# Substitutions in a nanobody designed against Beggiatoa PqqD

The starting design was a 126-residue nanobody (VHH) modelled against coenzyme PQQ synthesis protein D (PqqD) from Beggiatoa. All structures and binding outcomes here were computed, and none was measured experimentally.

Target sequence: MTYPNYPKQIAVLSQQIDQEVVLHDPRTGKVYMLNPTASLIWSLCDGAHSTMDIVDTLQAQFRQTPDSLLITVEKTIAELTEYGLIQSAI

Starting design: QVQLVESGGGLVQAGDSLRLSCAASGRTFSLSAMAWFRQAPGKEREFVAAISLDGGSTYYADSVRGRFTISKDNAKNTVNLRMNSLKSEDTAIYYCAAAVGGVRIVSGYYGDWDYWGQGTQVTVSS

This is the structural model for those sequences.
């Protein structure tokens, strides 16, 4: 699985529900439910944060080790990319 | 390993209510979401409702919104689907599903859910 070094969201309709977000992709009509951790990672996929920048930003909020958090962040970005929710690198 | 067991299906009349339950067992601590899907004869399996086990948010297919309610118990190992105002088009095998990852498709797709029950039949006669 490949994904951009600086992941950036596509344009979607989003609705925040407490710590979670629901995304509607108008291109496909698909709807996604993100748990609290995935919602935070999604919010940082702005094209200005690398994977490590996202880990560093979240590290202040989580008790996980940096390596464990990196695994979580990488998996989440890979899932978002596989669903086409992250812009292609070129 | 996670095993999912559905219960509560049956034959009911249009307009009736029914409650389905799905009990999860095994390594359930890793689950992030549970859902109900259904499959009518000759049709693809379709999404019905989902609940986040982490944050508690819920999402419903348009066809059931306002009539069905998904909920979870205090242990997060059992989810229920309360089905009110049942219609003949609700007749289907209802499947419980569960997933580990933090991103779930909740719009009629089923391919990305990790664990599935064997299903319980709901038949609504007019």
């Amino acid at each position: 699985m490949t994904y951009p070094n600086y992941p950036k969201q596509i344009a979607v309709l989003s609705q925040q529900i407490d710590q979670e977000v629901v995304l509607h992709d108008p291109r496909t009509g698909k709807v996604y439910m993100l748990n609290p951790t995935a919602s935070l990672i999604w919010s940082l996929c702005d094209g200005a944060h690398s994977t490590m920048d996202i880990v560093d930003t979240l590290q202040a909020q989580f008790r996980q080790t940096p390596d464990s958090l990196l695994i979580t962040v990488e998996k989440t970005i890979a899932e978002l990319t596989e669903y086409g929710l992250i812009q292609s690198a070129i | 390993q996670v095993q999912l067991v559905e219960s509560g299906g049956g034959l009911v009349q249009a307009g009736d209510s029914l409650r389905l339950s799905c009990a999860a067992s095994g390594r359930t601590f890793s689950l992030s979401a549970m859902a109900w899907f259904r499959q009518a004869p000759g049709k693809e399996r379709e999404f019905v409702a989902a609940i986040s086990l982490d944050g508690g948010s819920t999402y419903y297919a348009d066809s059931v919104r306002g009539r069905f309610t998904i909920s979870k118990d205090n242990a997060k190992n059992t989810v229920n689907l309360r089905m009110n105002s049942l219609k003949s088009e609700d007749t289907a095998i209802y499947y419980c599903a569960a997933a580990v990852g933090g991103v779930r498709i909740v719009s009629g797709y089923y391919g990305d859910w990790d664990y599935w029950g064997q299903g319980t039949q709901v038949t609504v006669s007019s």

Numbering is sequential along each chain and follows no antibody scheme. The binder's CDR3 lay along a target strand, with G102, R104 and V106 making backbone hydrogen bonds to target N35, M33 and V31, respectively. Binder V103 sat among target Y32, L34, L80 and Y83. From CDR2, S52, G55 and S57 hydrogen-bonded to target E20, and D54 to target N35.

Each step modified the parent, the best design up to that point, and was compared with it.

## Step 1: S52T + I105V

S52T + I105V was predicted to be strongly deleterious. In the parent, S52 hydrogen-bonded to target E20, and I105 rested against target Y32 and Y83. Both substitutions were conservative, adding a methyl branch and removing a carbon, respectively. The variant could not be placed reliably, and their effects could not be separated.

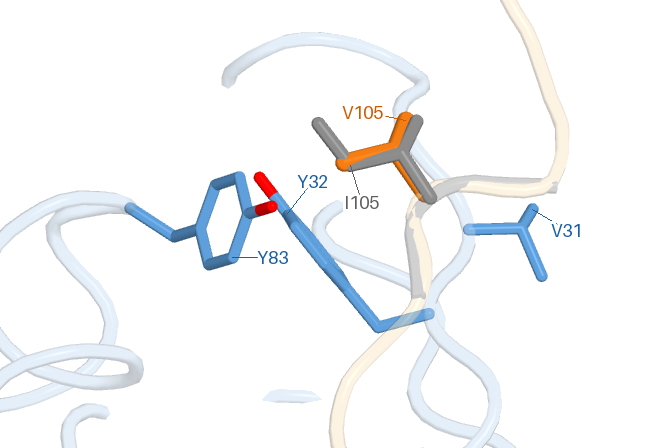
Binder I105V with target V31, Y32 and Y83; in the close-ups, the old side chain is gray, the new one orange and the target's residues blue. Throughout, dashed lines are the polar contacts of just the one model drawn; the discussion ignores those that don't recur across predictions.

## Step 2: G102D

With G102D, predicted affinity fell sharply. The parent's CDR3 glycine paired its backbone with that of target N35, whereas the variant had no dependable binding mode. Aspartate may have brought unwanted bulk and negative charge near the helix carrying target T76 and E79.

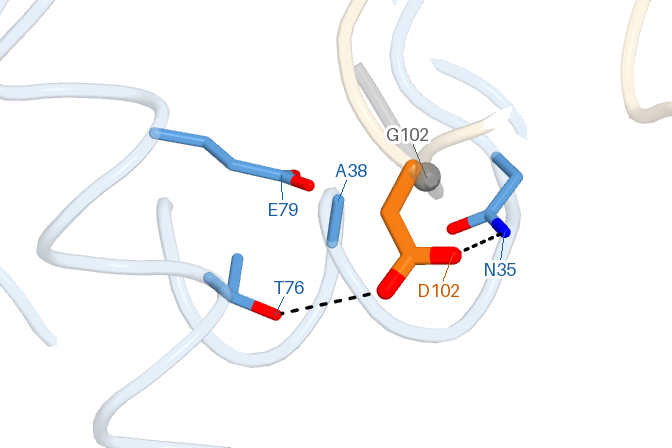
Binder G102D with target N35, A38, T76 and E79.

## Step 3: G102W

G102W underperformed badly in silico, and its placement was uncertain. Tryptophan is uncharged, so repulsion alone could not explain both results here. More likely, the close backbone approach to target N35 left little room for a side chain.

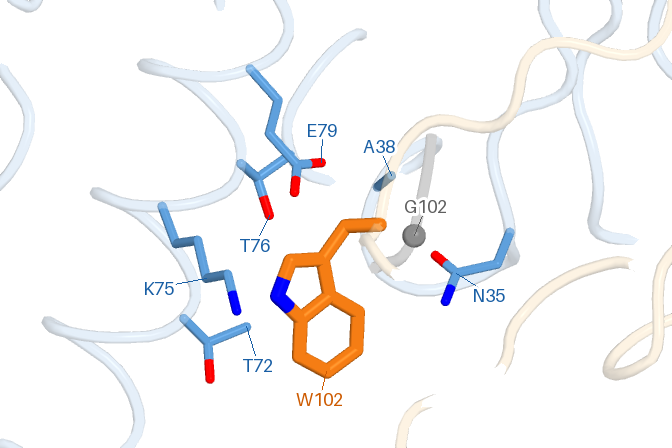
Binder G102W with target residues including N35, A38, T76 and E79.

## Step 4: A33L + V103K

Predicted affinity dropped steeply with A33L + V103K. Binder A33, in CDR1, had only grazed target M33, while V103 filled the hydrophobic patch around target L34 and L80. No reliable complex emerged. Burying a lysine there would probably be costly, although the larger leucine could also have interfered.

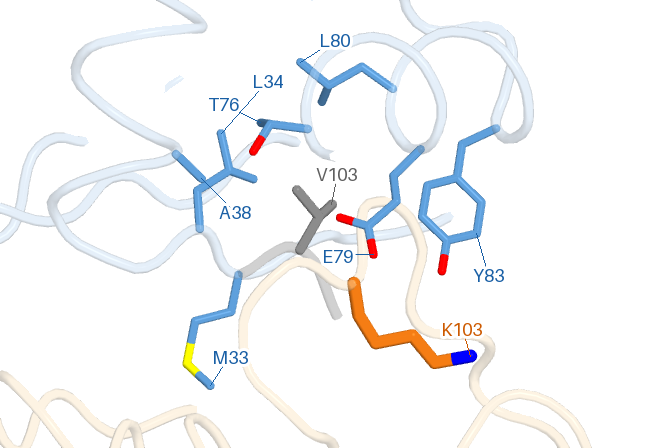
Binder V103K, overlaid on the parent's pose, with target residues including L34, L80 and Y83.

## Step 5: G55T

G55T was predicted to be highly deleterious. The CDR2 glycine had hydrogen-bonded through its backbone to target E20, and the variant's position was unresolved. Branched threonine may be unable to adopt the loop geometry that glycine allowed.

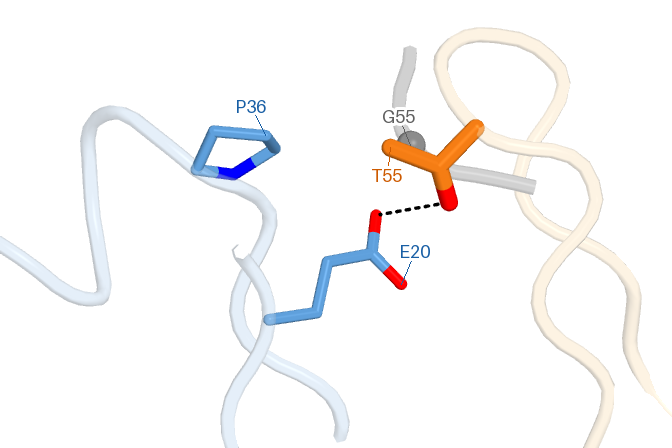
Binder G55T with target E20 and P36.

## Step 6: S57H + G102F

S57H + G102F fell far below the parent in silico. Binder S57 had touched target I17 and bonded to target E20 through both backbone and side chain, while G102 paired with target N35. The variant gave no trustworthy pose. Crowding at binder 102 would fit the earlier steps, but histidine's contribution was not isolated.

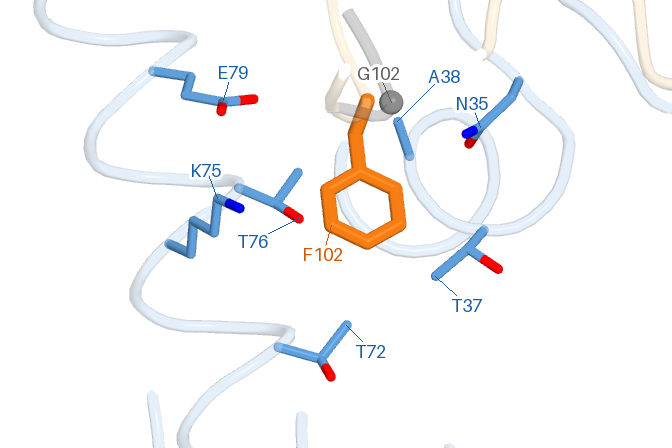
Binder G102F with target residues including N35, A38, T76 and E79.

## Step 7: D112F

D112F caused a large fall in predicted affinity. The CDR3 aspartate had hydrogen-bonded to target Y83, which a phenylalanine side chain cannot do. With no reliable model of the complex, it was unclear whether lost polarity or added bulk mattered more.

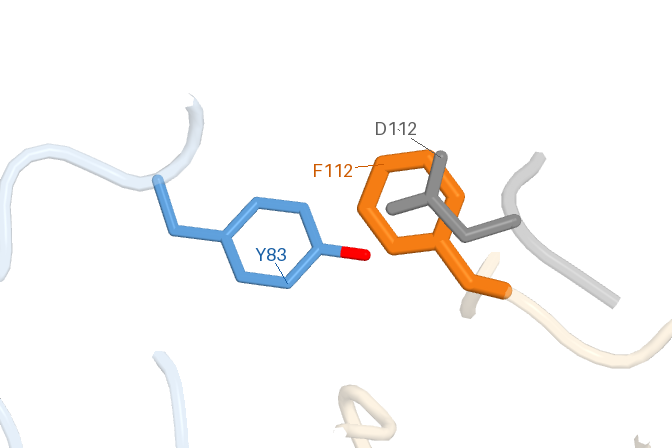
Binder D112F with target Y83.

## Step 8: G102I

G102I underperformed by a wide margin in silico and could not be positioned with confidence. As with aspartate and tryptophan, the added side chain may have obstructed the binder's backbone pairing with target N35.

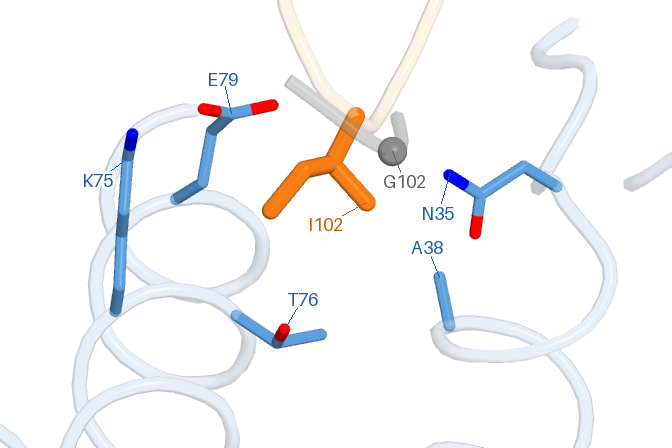
Binder G102I with target N35, A38, K75, T76 and E79.

## Step 9: R104F

R104F was predicted to be beneficial and became the parent. The CDR3 arginine had formed a salt bridge with target E79. Phenylalanine gave this up but kept the backbone bond to target M33 and lay against target M33 and N35, while binder D54 lost its packing against N35. Covering the methionine with a ring may have been worth more than an ion pair competing with water.

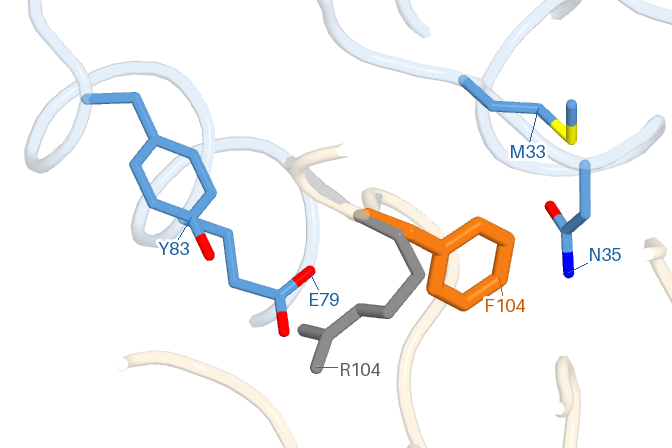
Binder R104F with target M33, N35, E79 and Y83.

## Step 10: G56R

Adding G56R to the R104F parent was predicted to be strongly deleterious. This CDR2 glycine had made only marginal contact with target E20. Arginine offered a complementary charge, yet no dependable pose resulted, perhaps because it disturbed the loop between the hydrogen-bonding binder residues G55 and S57.

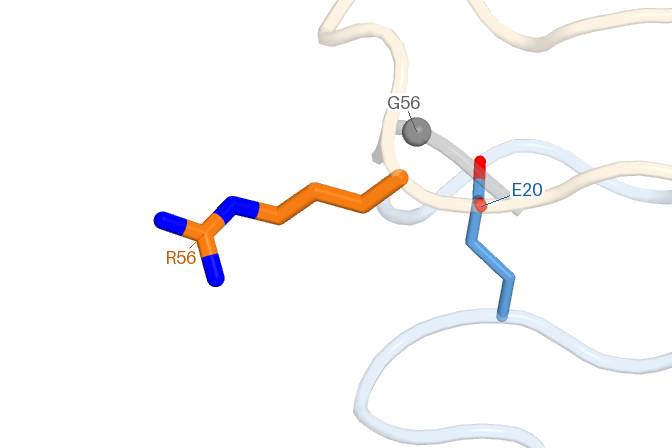
Binder G56R, overlaid on the parent's pose, with target E20.

## Step 11: D112W

Predicted affinity fell heavily with D112W, and the variant's placement was unreliable. In this parent, binder D112 rested against target Y83 without the earlier hydrogen bond. Together with D112F, this suggested that a bulky aromatic suited the position poorly, whether or not that bond was present.

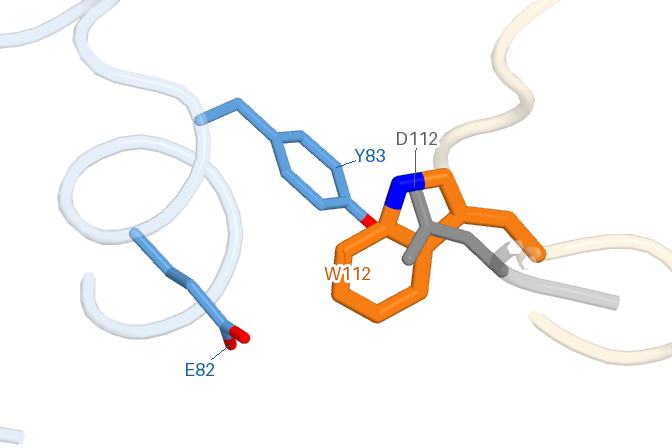
Binder D112W with target E82 and Y83.

## Step 12: G102I

On the R104F parent, G102I again underperformed severely in silico. This time a pose was obtained: isoleucine contacted target A38 and T76 and its backbone bonded to target E79, but the backbone pairing with target N35 was gone. Elsewhere, binder Y59 gained contact with target H24, and binder V106 lost contact with target Y32. The new contacts apparently did not compensate for the disrupted pairing.

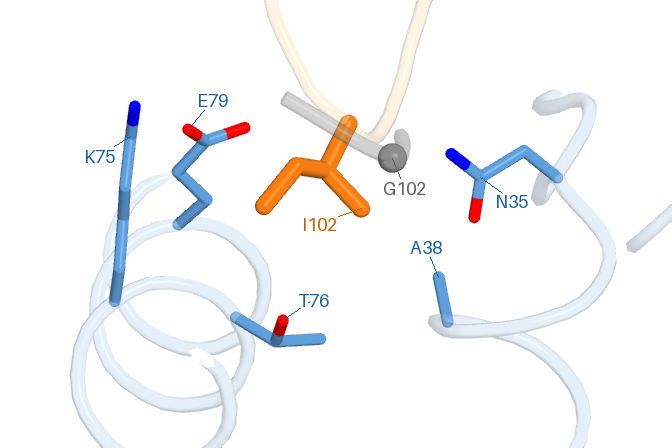
Binder G102I with target N35, A38, K75, T76 and E79.

## Step 13: S52R + F104Y

S52R + F104Y was predicted to be very deleterious. It replaced the small serine bonded to target E20 with a long cation and added a hydroxyl to the ring lying over target M33 and N35. The complex was too uncertain to interpret, and neither substitution could be singled out.

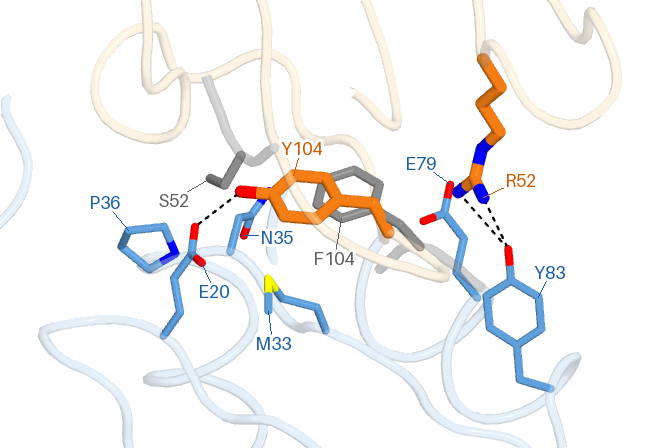
Binder F104Y and S52R with target residues including E20, M33 and N35.

## Step 14: Y59G

Y59G lowered predicted affinity drastically and left no well-defined pose. The CDR2 tyrosine had covered target V22, V31 and M33 on the strand surface. Removing its ring probably sacrificed useful hydrophobic packing and may also have loosened the binder's backbone.

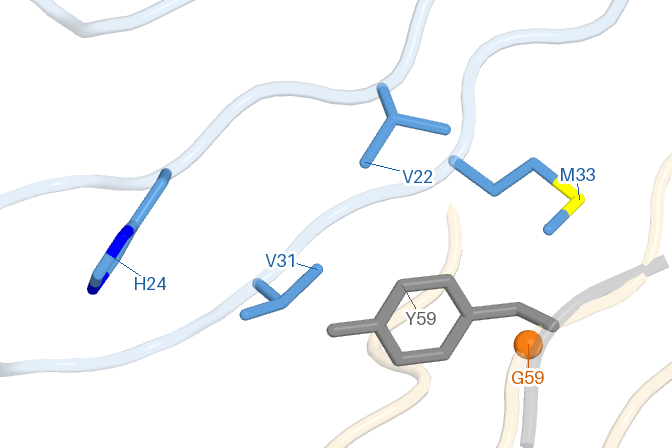
Binder Y59G with target V22, H24, V31 and M33.

## Step 15: I105P + Y109D

I105P + Y109D outperformed the parent in silico and was carried forward with R104F. Proline kept isoleucine's contacts with target Y32 and Y83, and binder V103 gained contact with target E79. Binder 109, which had touched target K30 in the starting design, had no persistent contact in either parent or variant. Proline may have stiffened CDR3 in its bound shape, but the gain could not be assigned to one substitution.

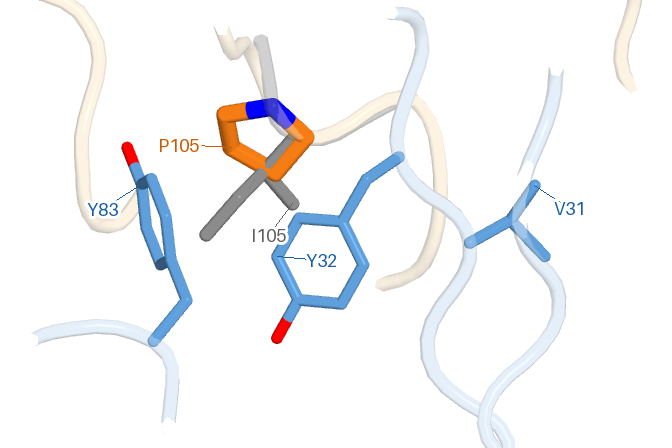
Binder I105P with target V31, Y32 and Y83.

## Step 16: S52R + D112Y

With S52R + D112Y, predicted affinity fell far below the new parent's. Binder S52 had bonded to target E20, and D112 had touched target Y83; the variant could not be placed reliably. The tyrosine result matched the other aromatics at binder 112, although arginine might also have crowded the E20 site.

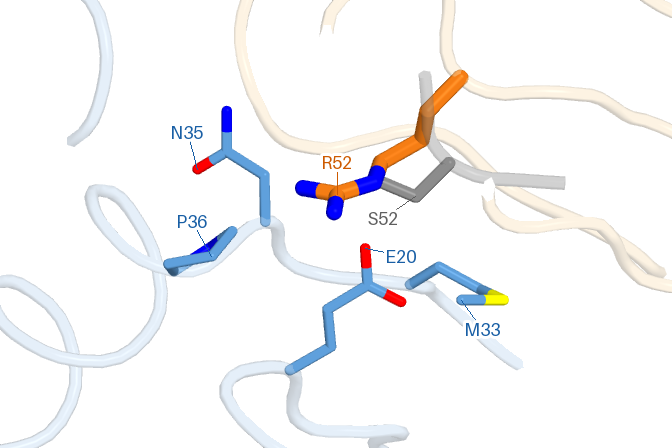
Binder S52R with target E20, M33, N35 and P36.

## Step 17: F29S

Predicted affinity rose with F29S, which was retained. Neither phenylalanine nor serine at this CDR1 position made lasting contact with the target, although binder D54 picked up contact with target P36. The contacts did not clearly explain the gain, which may reflect an indirect adjustment of the loops.

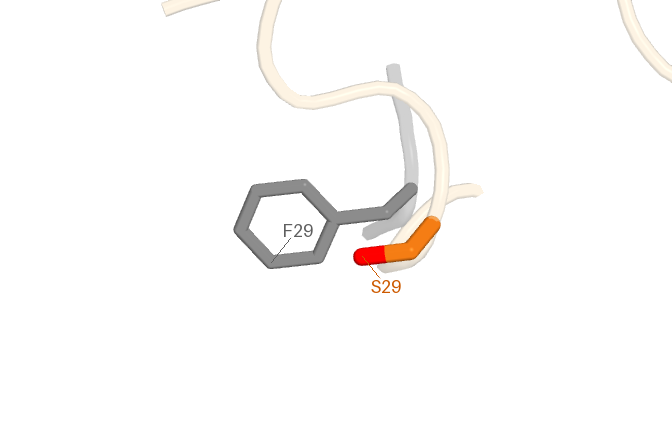
Binder F29S, with no target residue close enough to be drawn.

## Final design

The best design carried F29S + R104F + I105P + Y109D and far outperformed the starting design in silico.

Final sequence: QVQLVESGGGLVQAGDSLRLSCAASGRTSSLSAMAWFRQAPGKEREFVAAISLDGGSTYYADSVRGRFTISKDNAKNTVNLRMNSLKSEDTAIYYCAAAVGGVFPVSGDYGDWDYWGQGTQVTVSS

Its confidently modelled interface preserved the CDR3 backbone pairing and the CDR2 bonds to target E20. In this model, binder D109 formed a salt bridge with target K30, and G102 added a backbone bond to target E79. Binder P105 contacted only target Y32, and F104 packed only against target M33.

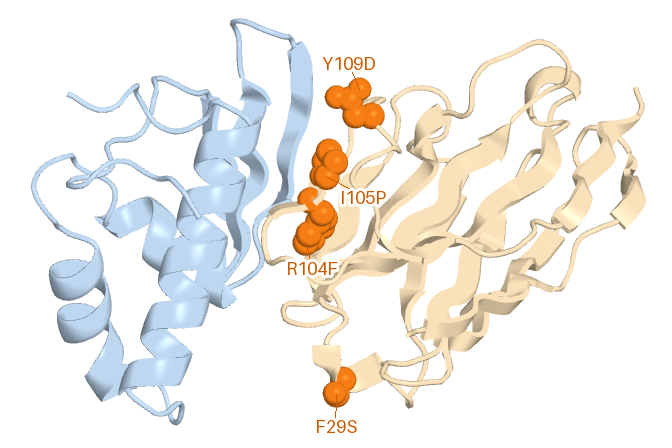
The final complex, with the target pale blue, the binder pale orange and the side chains that differ from the start as orange spheres.

## What the predictions favor

The predictions favored a CDR3 that pairs its backbone with target V31, M33 and N35. Glycine was preferred at binder 102, where every replacement tried was strongly disfavored. Hydrophobic coverage came from binder V103 in the patch formed by target Y32, L34, L80 and Y83, F104 over target M33, and Y59 over target V22 and V31. The ring at 104 was preferred even at the cost of a salt bridge. Proline at binder 105 and aspartate at 109 were favored as a pair, and serine at 29 for unclear reasons.

Around target E20, the models favored keeping CDR2 compact, with glycines at binder 55 and 56 and hydrogen-bonding serines at 52 and 57. The evidence for those serines, as for V103, came only from contacts and combined substitutions. The predictions argued against arginine in this part of CDR2 despite the nearby acid, against removing the ring at binder 59, and against aromatics in place of binder D112.